Engineer: The target is the transcriptional repressor SdpR: MGDVFKALADPTRRAILDELTDRDGQTLFEICGRLIARHGLGSSRQAISQHLEVLAQAGLVETRRDGRYKFHYINTEPLEPIVERWLRTPDWNTPEKDTGGSGDQNEEGATT

The starting antibody Fv is: VH: QVQLQESGPGLVKPSETLSLTCTVSHFSVSLSSYHWVRQAPGKGLEWLGVIEASGSTDYNTPFTSRLTISVDTSKNQFSLKLSSVTAADTAVYYCARQLNTYFGHWGQGTLVTVSS VL: EIVLTQSPDFQSVTPKEKVTITCRASQSIDSDLHWYQQKPDQSPKLLIKHASILQSGIPSRFSGSGSGTDFTLTINSLEAEDAATYYCQQNRQRPATFGQGTKLEIK

In silico complex, binder last:
């Protein structure tokens, strides 16, 4: 069980997730090509393969094998606890109700 | 652990409107697409429609004139209204959350019977 | 609309046997075919996603294969708890559709 926060800390790993969000189900070759073309990241196939393993250990990438090809899919389920912890709908900007007073809490915005 | 729970009346009279609500826990109703699926007794699963994170809706063709799916973000709920019901609308109704293109989370289902 | 046709509709099986269920799509859906298990009086439960990726927590005796139009769910050594109805599903193209279901019973 890899650490989701550790897996997300690396900018190349975030770029990999961005590319899988744009087009899921890619081979290592396709991912490498997109990283060069769209992000200017010329990391070796070996380096990207290691990044994919870190992402897989964190549960953020899952794989399907079809013959000799391995296809990588983004899995966002491990990110859901972050949403629950810190991005739940808070009452920080609840509109004041004109019923004789206000008790709303200000200025710690959350967005989602 | 994302949870979905259907609620609403279990009995509806013919020609009236079937109304159900799905309460979503531990995840925002605004951050996924959420679906309604039904299952008539002894039958298979039938997709009714979806409300997307954007608020856009899409309905299965037989239901386009009768079905409305809506969301209440303040309660973290989404709802189904099916008008002009008949006995053919008797089914277990499920709400489901979409991840990618599959339905990863389902409510327990609620039986709605249409009877005089 | 993409029609999913499962085979067989029903199968009575002996524990420890290998079970194969097929799903045929009326047009190509690449690998966007998912499998669900539904036990009596329960909601569907995701088993396999993208044709062959096993959902977390699902026993390894379940596997899936296929792409394009022809897909297979396999239970390599059937257990009594696997008595259920199995559905394939696609949501690559709306409307989302399900196969008609395959009911497995234990002899």
């Amino acid at each position: 069980m890899g650490d989701v926060f550790k897996a997300l800390a690396d900018p190349t790993r975030r770029a990999i997730l961005d590319e899988l969000t744009d087009r899921d189900g890619q081979t290592l070759f396709e991912i490498c090509g997109r990283l060069i073309a769209r992000h200017g990241l010329g990391s070796s196939r070996q380096a990207i393969s290691q990044h994919l393993e870190v992402l897989a250990q964190a549960g953020l990438v899952e794989t399907r094998r079809d013959g000799r090809y391995k296809f990588h899919y983004i899995n966002t389920e491990p990110l859901e606890p972050i949403v629950e912890r810190w991005l739940r709908t808070p009452d920080w900007n609840t509109p004041e109700k004109d019923t004789g007073g206000s008790g709303d809490q200000n200025e710690e915005g959350a967005t989602t | 652990q994302v949870q979905l729970q259907e609620s609403g009346p279990g009995l509806v009279k013919p020609s009236e409107t079937l109304s159900l609500t799905c309460t979503v826990s531990h995840f925002s109703v605004s951050l996924s697409s959420y679906h309604w699926v039904r299952q008539a007794p002894g039958k298979g699963l039938e997709w009714l429609g979806v409300i997307e994170a954007s608020g856009s809706t899409d309905y299965n063709t037989p239901f386009t004139s009768r079905l409305t799916i809506s969301v209440d973000t303040s309660k973290n709920q989404f709802s189904l209204k099916l008008s002009s019901v008949t006995a053919a609308d008797t089914a277990v109704y499920y709400c489901a959350r979409q991840l990618n293109t599959y339905f990863g989370h389902w409510g327990q289902g609620t039986l709605v019977t249409v009877s005089s | 609309e993409i029609v999913l046709t499962q085979s067989p509709d029903f199968q009575s099986v002996t524990p420890k046997e290998k079970v194969t269920i097929t799903c045929r799509a009326s047009q190509s859906i690449d690998s966007d075919l998912h499998w669900y298990q539904q036990k009596p009086d329960q909601s569907p439960k995701l088993l396999i996603k993208h044709a062959s990726i096993l959902q977390s927590g699902i026993p390894s005796r379940f596997s899936g294969s296929g792409s394009g139009t022809d897909f297979t769910l396999t239970i390599n050594s059937l257990e009594a708890e696997d008595a259920a109805t199995y559905y394939c599903q696609q949501n690559r193209q709306r409307p989302a559709t399900f196969g008609q279901g395959t009911k497995l019973e234990i002899k």

Analyst: All the structures and binding outcomes here are computed predictions, not measurements.

Engineer: Numbering each chain sequentially, is the heavy-chain Ser28Pro mutant predicted to bind more strongly than the start?

Analyst: Yes, stronger in the prediction. Ser28, in CDR-H1, has no steady contact with the target, whereas proline rests against target Val83 and Trp92, and the pose shifts. Its nonpolar ring plausibly suits that hydrophobic pair better than a small hydroxyl does. This mutant becomes the working design.

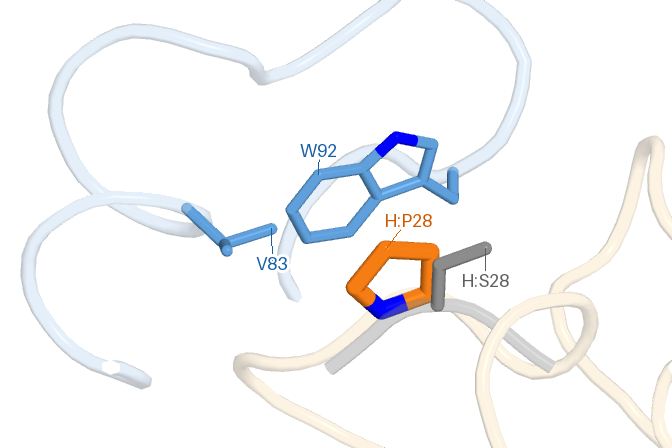
Heavy-chain Ser28Pro is shown with the old side chain in gray, the new one in orange, and target Val83 and Trp92 in blue. The close-ups each come from a single predicted structure, whose polar contacts are dashed; only those that persist from model to model count as bonds in the text.

Engineer: Does heavy-chain His26Arg show enhanced predicted affinity over the working design?

Analyst: No, it is modelled as comparable. His26, in CDR-H1, lies against target Glu84 and hydrogen-bonds to it. Arginine keeps that partner in a shifted pose and forms a salt bridge. Trading one polar interaction for another seems to add little, so histidine stays.

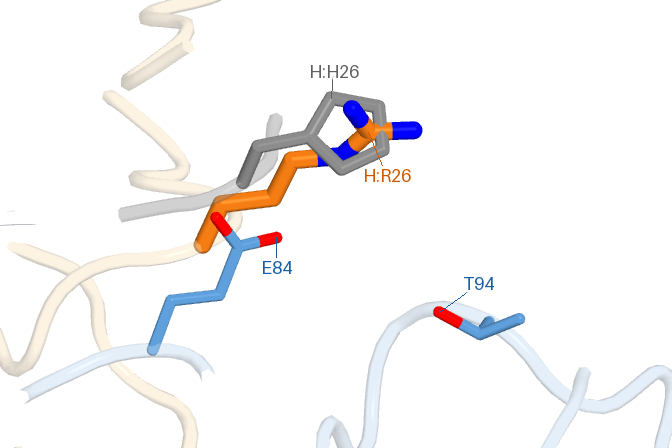
Heavy-chain His26Arg is shown with target Glu84 and Thr94.

Engineer: Would heavy-chain His26Leu be expected to hurt how this binder sticks to the target?

Analyst: No, no real effect is expected. Leucine gives up the contacts with target Glu84, but the pose moves and its backbone hydrogen-bonds to the backbone of target Trp92. The gain may offset the loss. The working design keeps histidine.

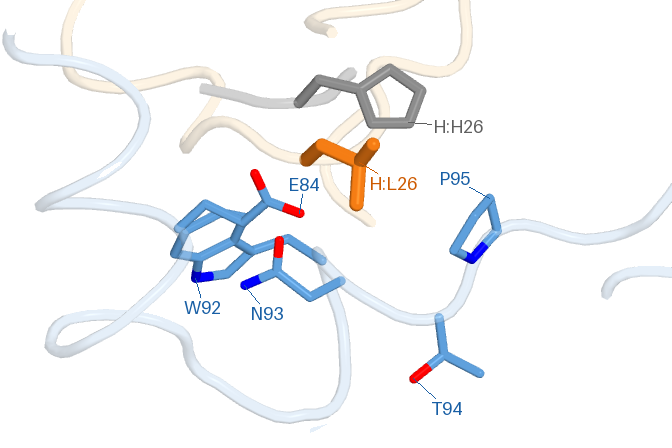
Heavy-chain His26Leu is shown with target Glu84 and the stretch from Trp92 to Pro95.

Engineer: How is light-chain Ser52Tyr classed for predicted affinity: enhancing, neutral or detrimental?

Analyst: Detrimental, as modelled. Both residues at this CDR-L2 position touch target Arg64. With tyrosine, though, the pose shifts, and light-chain Ser31 loses its packing against target Arg64 and its hydrogen bond to target Tyr73. The ring may be awkward to accommodate here, and the swap is dropped.

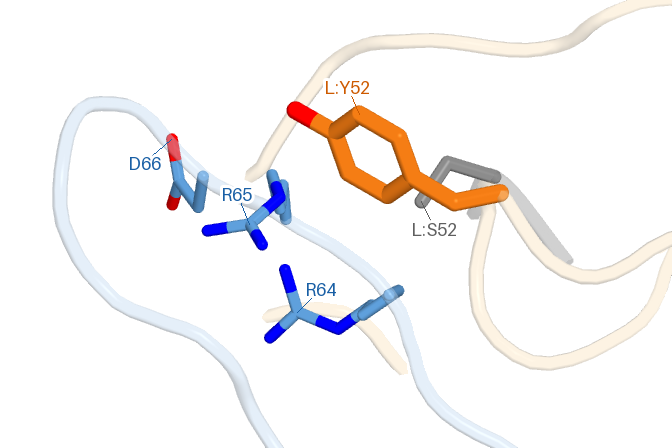
Light-chain Ser52Tyr is shown with target Arg64, Arg65 and Asp66.

Engineer: Is light-chain Ser31Met predicted to make a stronger binder than the working design?

Analyst: No, the prediction is weaker. Ser31, in CDR-L1, sits against target Arg64 and hydrogen-bonds to both it and Tyr73. Methionine loses those bonds and leans on target Arg64 and Phe71. The shifted pose adds hydrogen bonds elsewhere: backbone-mediated ones from light-chain His50 and Gly66 to target Arg64, and one from light-chain Gln55 to target Glu77. These apparently do not repay the cost of a longer side chain and the lost bonds, so serine stays.

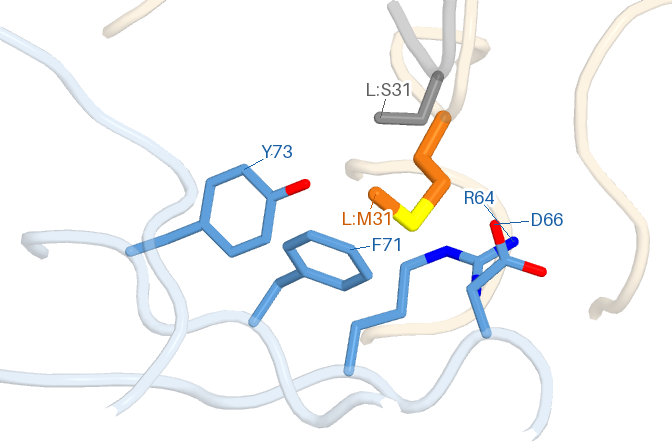
Light-chain Ser31Met is shown with target Arg64, Asp66, Phe71 and Tyr73.

Engineer: Does heavy-chain Arg97Gln show enhanced computed affinity?

Analyst: No, computed affinity is greatly diminished. Arg97, in CDR-H3, forms a salt bridge with target Glu80. With the shorter, uncharged glutamine, the antibody cannot be placed reliably on the target. That suggests the charge pair anchors the interface, and arginine is retained.

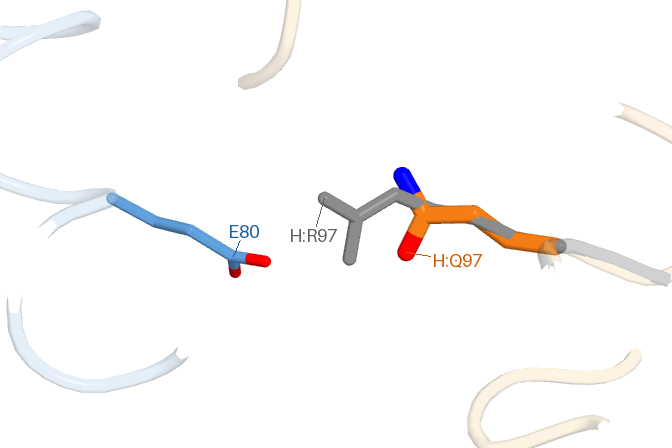
Heavy-chain Arg97Gln is laid onto the working design's pose, with target Glu80 drawn.

Engineer: Would heavy-chain Gly104Leu hurt predicted binding?

Analyst: No, it is actually expected to help. Glycine at this CDR-H3 position makes no lasting target contact, while leucine lies against target Glu77, probably using the nonpolar stem of the glutamate. The pose also adjusts, and light-chain Gln55 gains a hydrogen bond to the same residue, so both chains now engage it. The swap joins the working design.

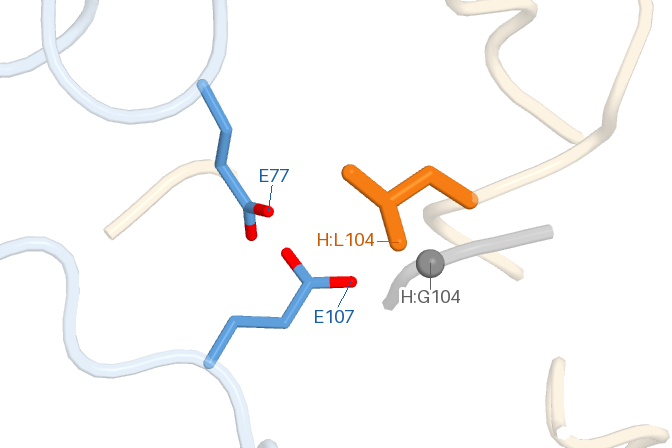
Heavy-chain Gly104Leu is shown with target Glu77 and Glu107.

Engineer: Is the modelled effect of heavy-chain Leu31Ile enhancing, neutral or detrimental?

Analyst: Neutral. Leucine at this CDR-H1 position only grazes target Val83, and isoleucine does the same despite a shift in pose. Rearranging a hydrophobic side chain with so little contact seems to matter little. Leucine stays.

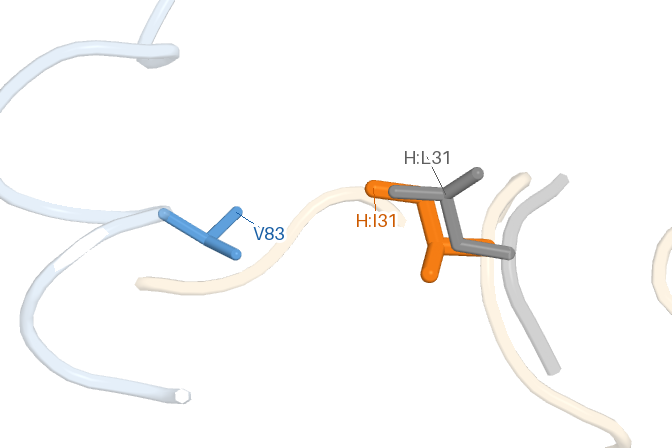
Heavy-chain Leu31Ile is shown with target Val83.

Engineer: Is heavy-chain Leu31Ile + light-chain Ser52Lys predicted to bind more strongly than the working design?

Analyst: No, it is predicted to be weaker. The pose shifts, and heavy-chain position 31 loses its faint contact with target Val83. The light-chain lysine touches target Arg64, as serine does, and adds a hydrogen bond to the backbone of target Arg65. Since the isoleucine swap alone is neutral, lysine is the likelier cause, perhaps because it brings a positive charge near two arginines. Neither swap is kept.

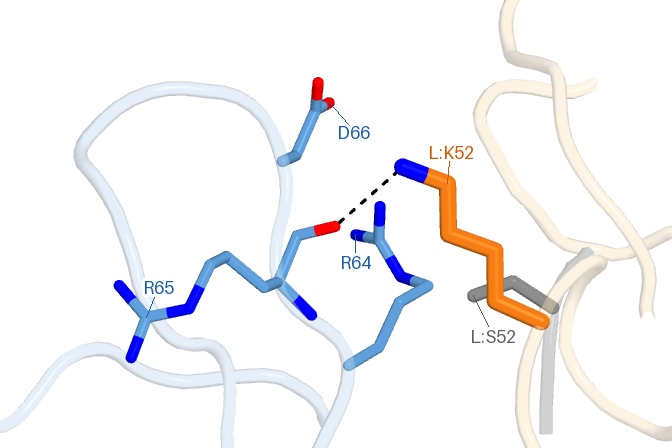
Light-chain Ser52Lys is shown with target Arg64, Arg65 and Asp66.

Engineer: Does light-chain Ser31Ala + Asp32Thr show enhanced predicted affinity?

Analyst: Yes, predicted affinity is enhanced. In a shifted pose, alanine still rests on target Arg64 but lacks serine's hydrogen bonds to it and to target Tyr73. Neither aspartate nor threonine at the next CDR-L1 position holds a steady target contact, so the contacts do not explain the gain. The serine's bonds appear dispensable in this combination, but neither swap can be credited alone. Both enter the working design.

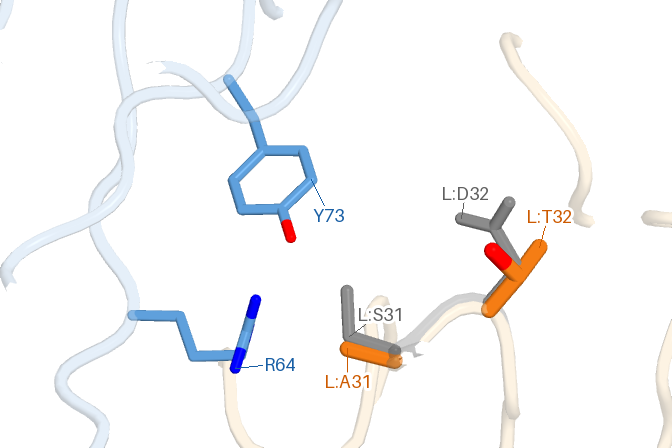
Light-chain Ser31Ala + Asp32Thr is shown with target Arg64 and Tyr73.

Engineer: Would heavy-chain Pro28Tyr + light-chain Ile53Tyr be expected to hurt binding?

Analyst: Yes, it is predicted to hurt badly. The proline sits against target Val83 and Trp92, while the isoleucine, in CDR-L2, fits against target strand residues Glu62, Thr63, Arg64 and Tyr73. With both tyrosines, no dependable pose emerges. Large rings may overfill one or both sites, though their effects cannot be separated. The working design is unchanged.

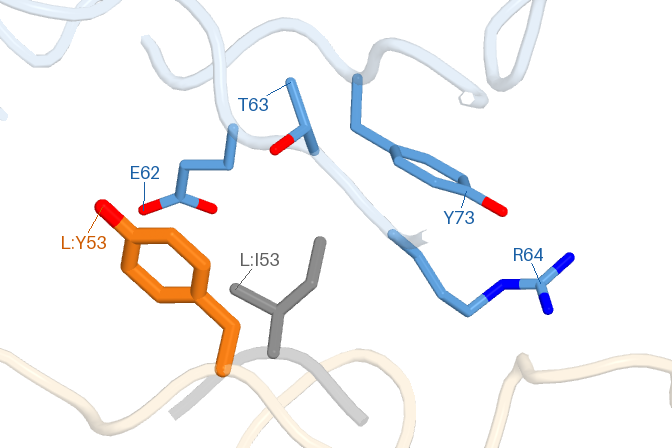
Light-chain Ile53Tyr is shown with target Glu62, Thr63, Arg64 and Tyr73.

Engineer: How do the predictions class light-chain Ser52Gln: enhancing, neutral or detrimental?

Analyst: Neutral. In the current working design, serine only brushes target Arg64. Glutamine contacts it more fully and hydrogen-bonds to the backbone of target Arg65. Lysine makes those same contacts, which supports charge as its problem, although the surrounding designs differ. Serine stays.

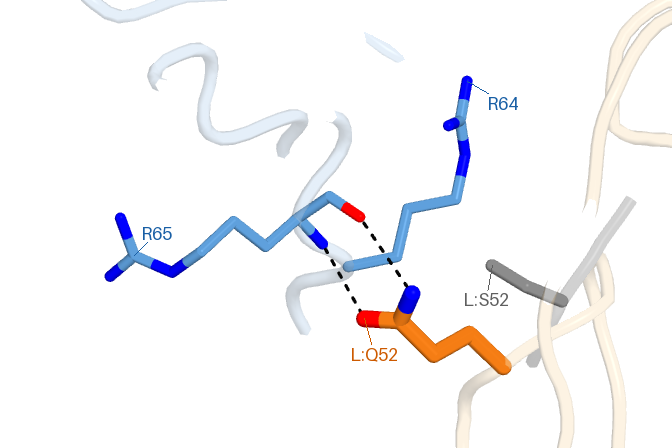
Light-chain Ser52Gln is shown with target Arg64 and Arg65.

Engineer: Is the light-chain Gln55Lys mutant modelled as a stronger binder?

Analyst: No, it is modelled as equivalent. The hydrogen bond from this CDR-L2 position to target Glu77 becomes a salt bridge, but light-chain framework Ser67 loses its hydrogen bond to target Asp66. The changes may cancel, and glutamine is retained.

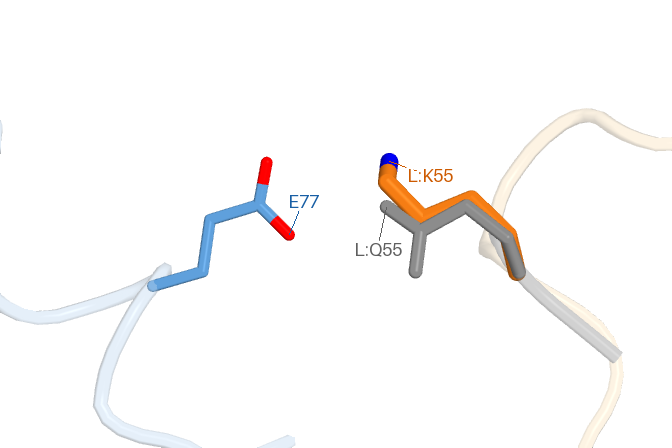
Light-chain Gln55Lys is shown with target Glu77.

Engineer: Does heavy-chain Pro28Phe + light-chain Ser52Ala enhance computed affinity over the working design?

Analyst: No, computed affinity is comparable. Phenylalanine keeps proline's contact with target Val83 but exchanges Trp92 for Leu87. The pose shifts, and heavy-chain framework Asn76 also parts from target Trp92. The light-chain alanine settles against target Arg64, which serine only skims. Packing seems to be redistributed without being improved, so neither swap is carried forward.

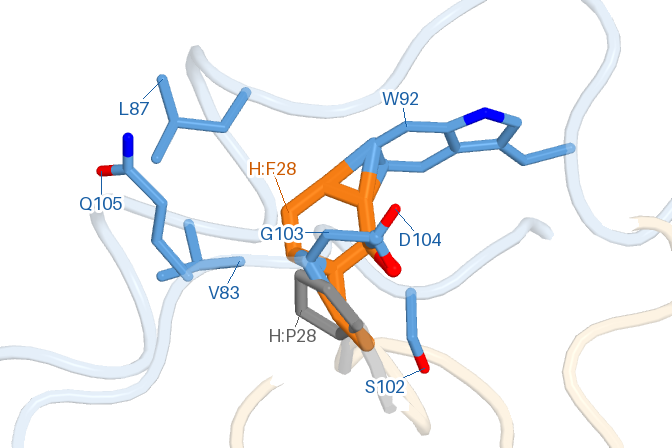
Heavy-chain Pro28Phe is shown with target residues including Val83, Leu87 and Trp92.

Engineer: Would light-chain Ser52Tyr hurt predicted binding in the present working design?

Analyst: Yes, it is predicted to hurt here too. Tyrosine turns serine's marginal contact with target Arg64 into fuller packing, so the contacts alone do not account for the decline. The same result in two backgrounds suggests the ring itself suits this site poorly. Serine remains.

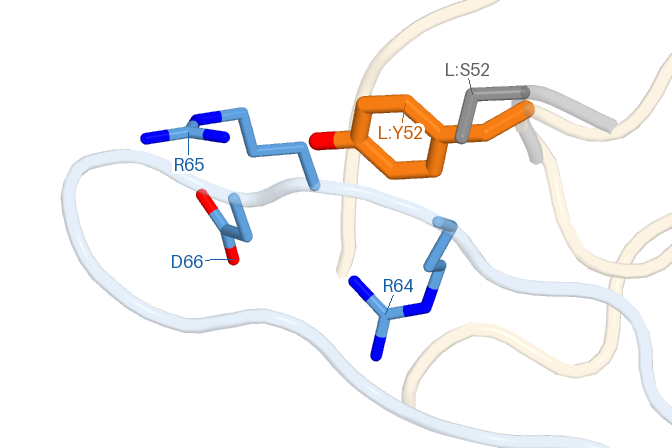
Light-chain Ser52Tyr is shown with target Arg64, Arg65 and Asp66.

Engineer: Is light-chain Ser52Ala on its own predicted to be enhancing, neutral or detrimental?

Analyst: Neutral. Alanine lies against target Arg64, where serine hardly reaches. The hydroxyl therefore seems unnecessary, and the added contact brings no clear benefit. The working design stays as it is.

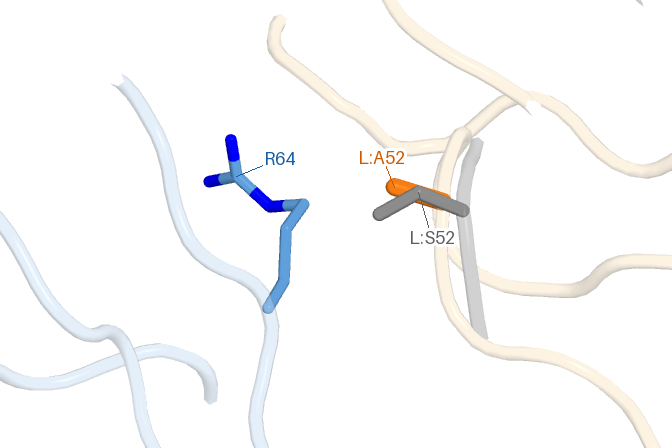
Light-chain Ser52Ala is shown with target Arg64.

Engineer: Is light-chain Ser52Ile expected to give a stronger binder?

Analyst: No, a weaker one is expected. Isoleucine makes more contact with target Arg64 than serine does, but the hydrogen bond between light-chain Ser67 and target Asp66 disappears. That bond is also lost in the neutral light-chain Gln55Lys mutant, so it may be only part of the reason. Branching near the backbone could fit less easily than alanine or flexible glutamine. The swap is dropped.

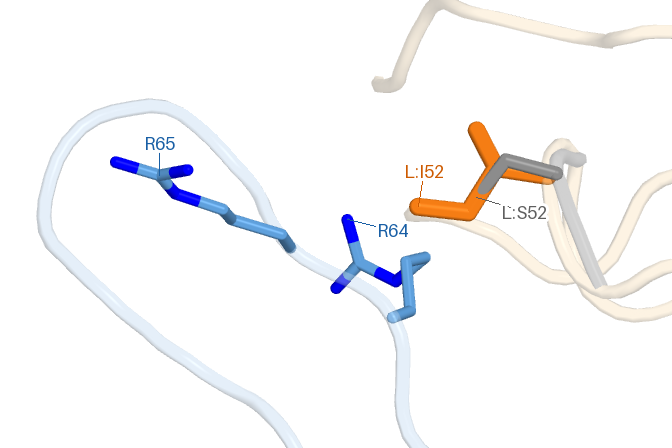
Light-chain Ser52Ile is shown with target Arg64 and Arg65.

Engineer: Which design ranks best overall?

Analyst: The one with heavy-chain Ser28Pro + Gly104Leu and light-chain Ser31Ala + Asp32Thr. It has a confidently modelled interface and is predicted to bind far better than the start. Its sequence is: VH: QVQLQESGPGLVKPSETLSLTCTVSHFPVSLSSYHWVRQAPGKGLEWLGVIEASGSTDYNTPFTSRLTISVDTSKNQFSLKLSSVTAADTAVYYCARQLNTYFLHWGQGTLVTVSS VL: EIVLTQSPDFQSVTPKEKVTITCRASQSIDATLHWYQQKPDQSPKLLIKHASILQSGIPSRFSGSGSGTDFTLTINSLEAEDAATYYCQQNRQRPATFGQGTKLEIK

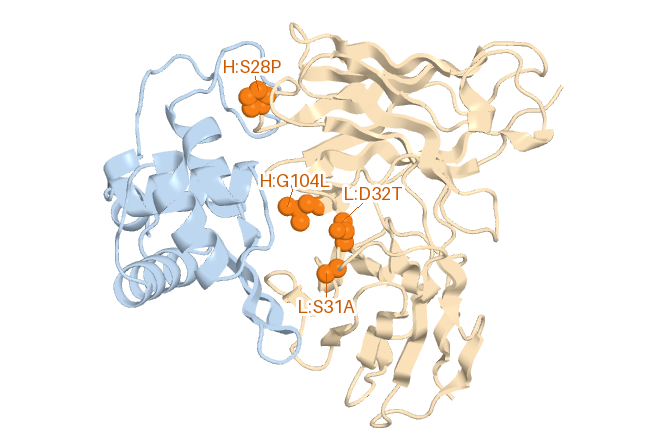
The whole final complex is shown with the target in pale blue, the binder in pale orange, and side chains that differ from the start as orange spheres.

Engineer: What does this target want from a binder?

Analyst: Along the target's acidic helical surface, the predictions favor a charge pair supported by nonpolar packing. Heavy-chain Arg97 pairs with target Glu80, heavy-chain Leu99 and Leu104 lie against target Glu77, and heavy-chain Phe27 covers target Glu80 and Val83. Heavy-chain position 28 appears to prefer a nonpolar ring, with proline reaching target Val83 and Trp92. Heavy-chain His26 and Asn100 add hydrogen bonds to target Glu84 and Asp24, respectively, though the histidine is replaceable.

On the target's strands, the favored design sets light-chain Ile53 against Glu62, Thr63, Arg64 and Tyr73. Light-chain Lys49 pairs with target Glu62, light-chain His50 meets target Tyr73, and light-chain Ser67 and Gln55 hydrogen-bond to target Asp66 and helical Glu77, respectively. Near target Arg64, small uncharged light-chain residues do well: Ala31 together with Thr32, and serine or alanine at 52, where glutamine is also tolerated.

The predictions disfavor replacing heavy-chain Arg97 with glutamine, or placing tyrosines at heavy-chain 28 and light-chain 53 together. They also disfavor methionine at light-chain 31, and tyrosine, isoleucine or probably lysine at light-chain 52. Converting the hydrogen bonds to target Glu77 or Glu84 into salt bridges brings no predicted gain.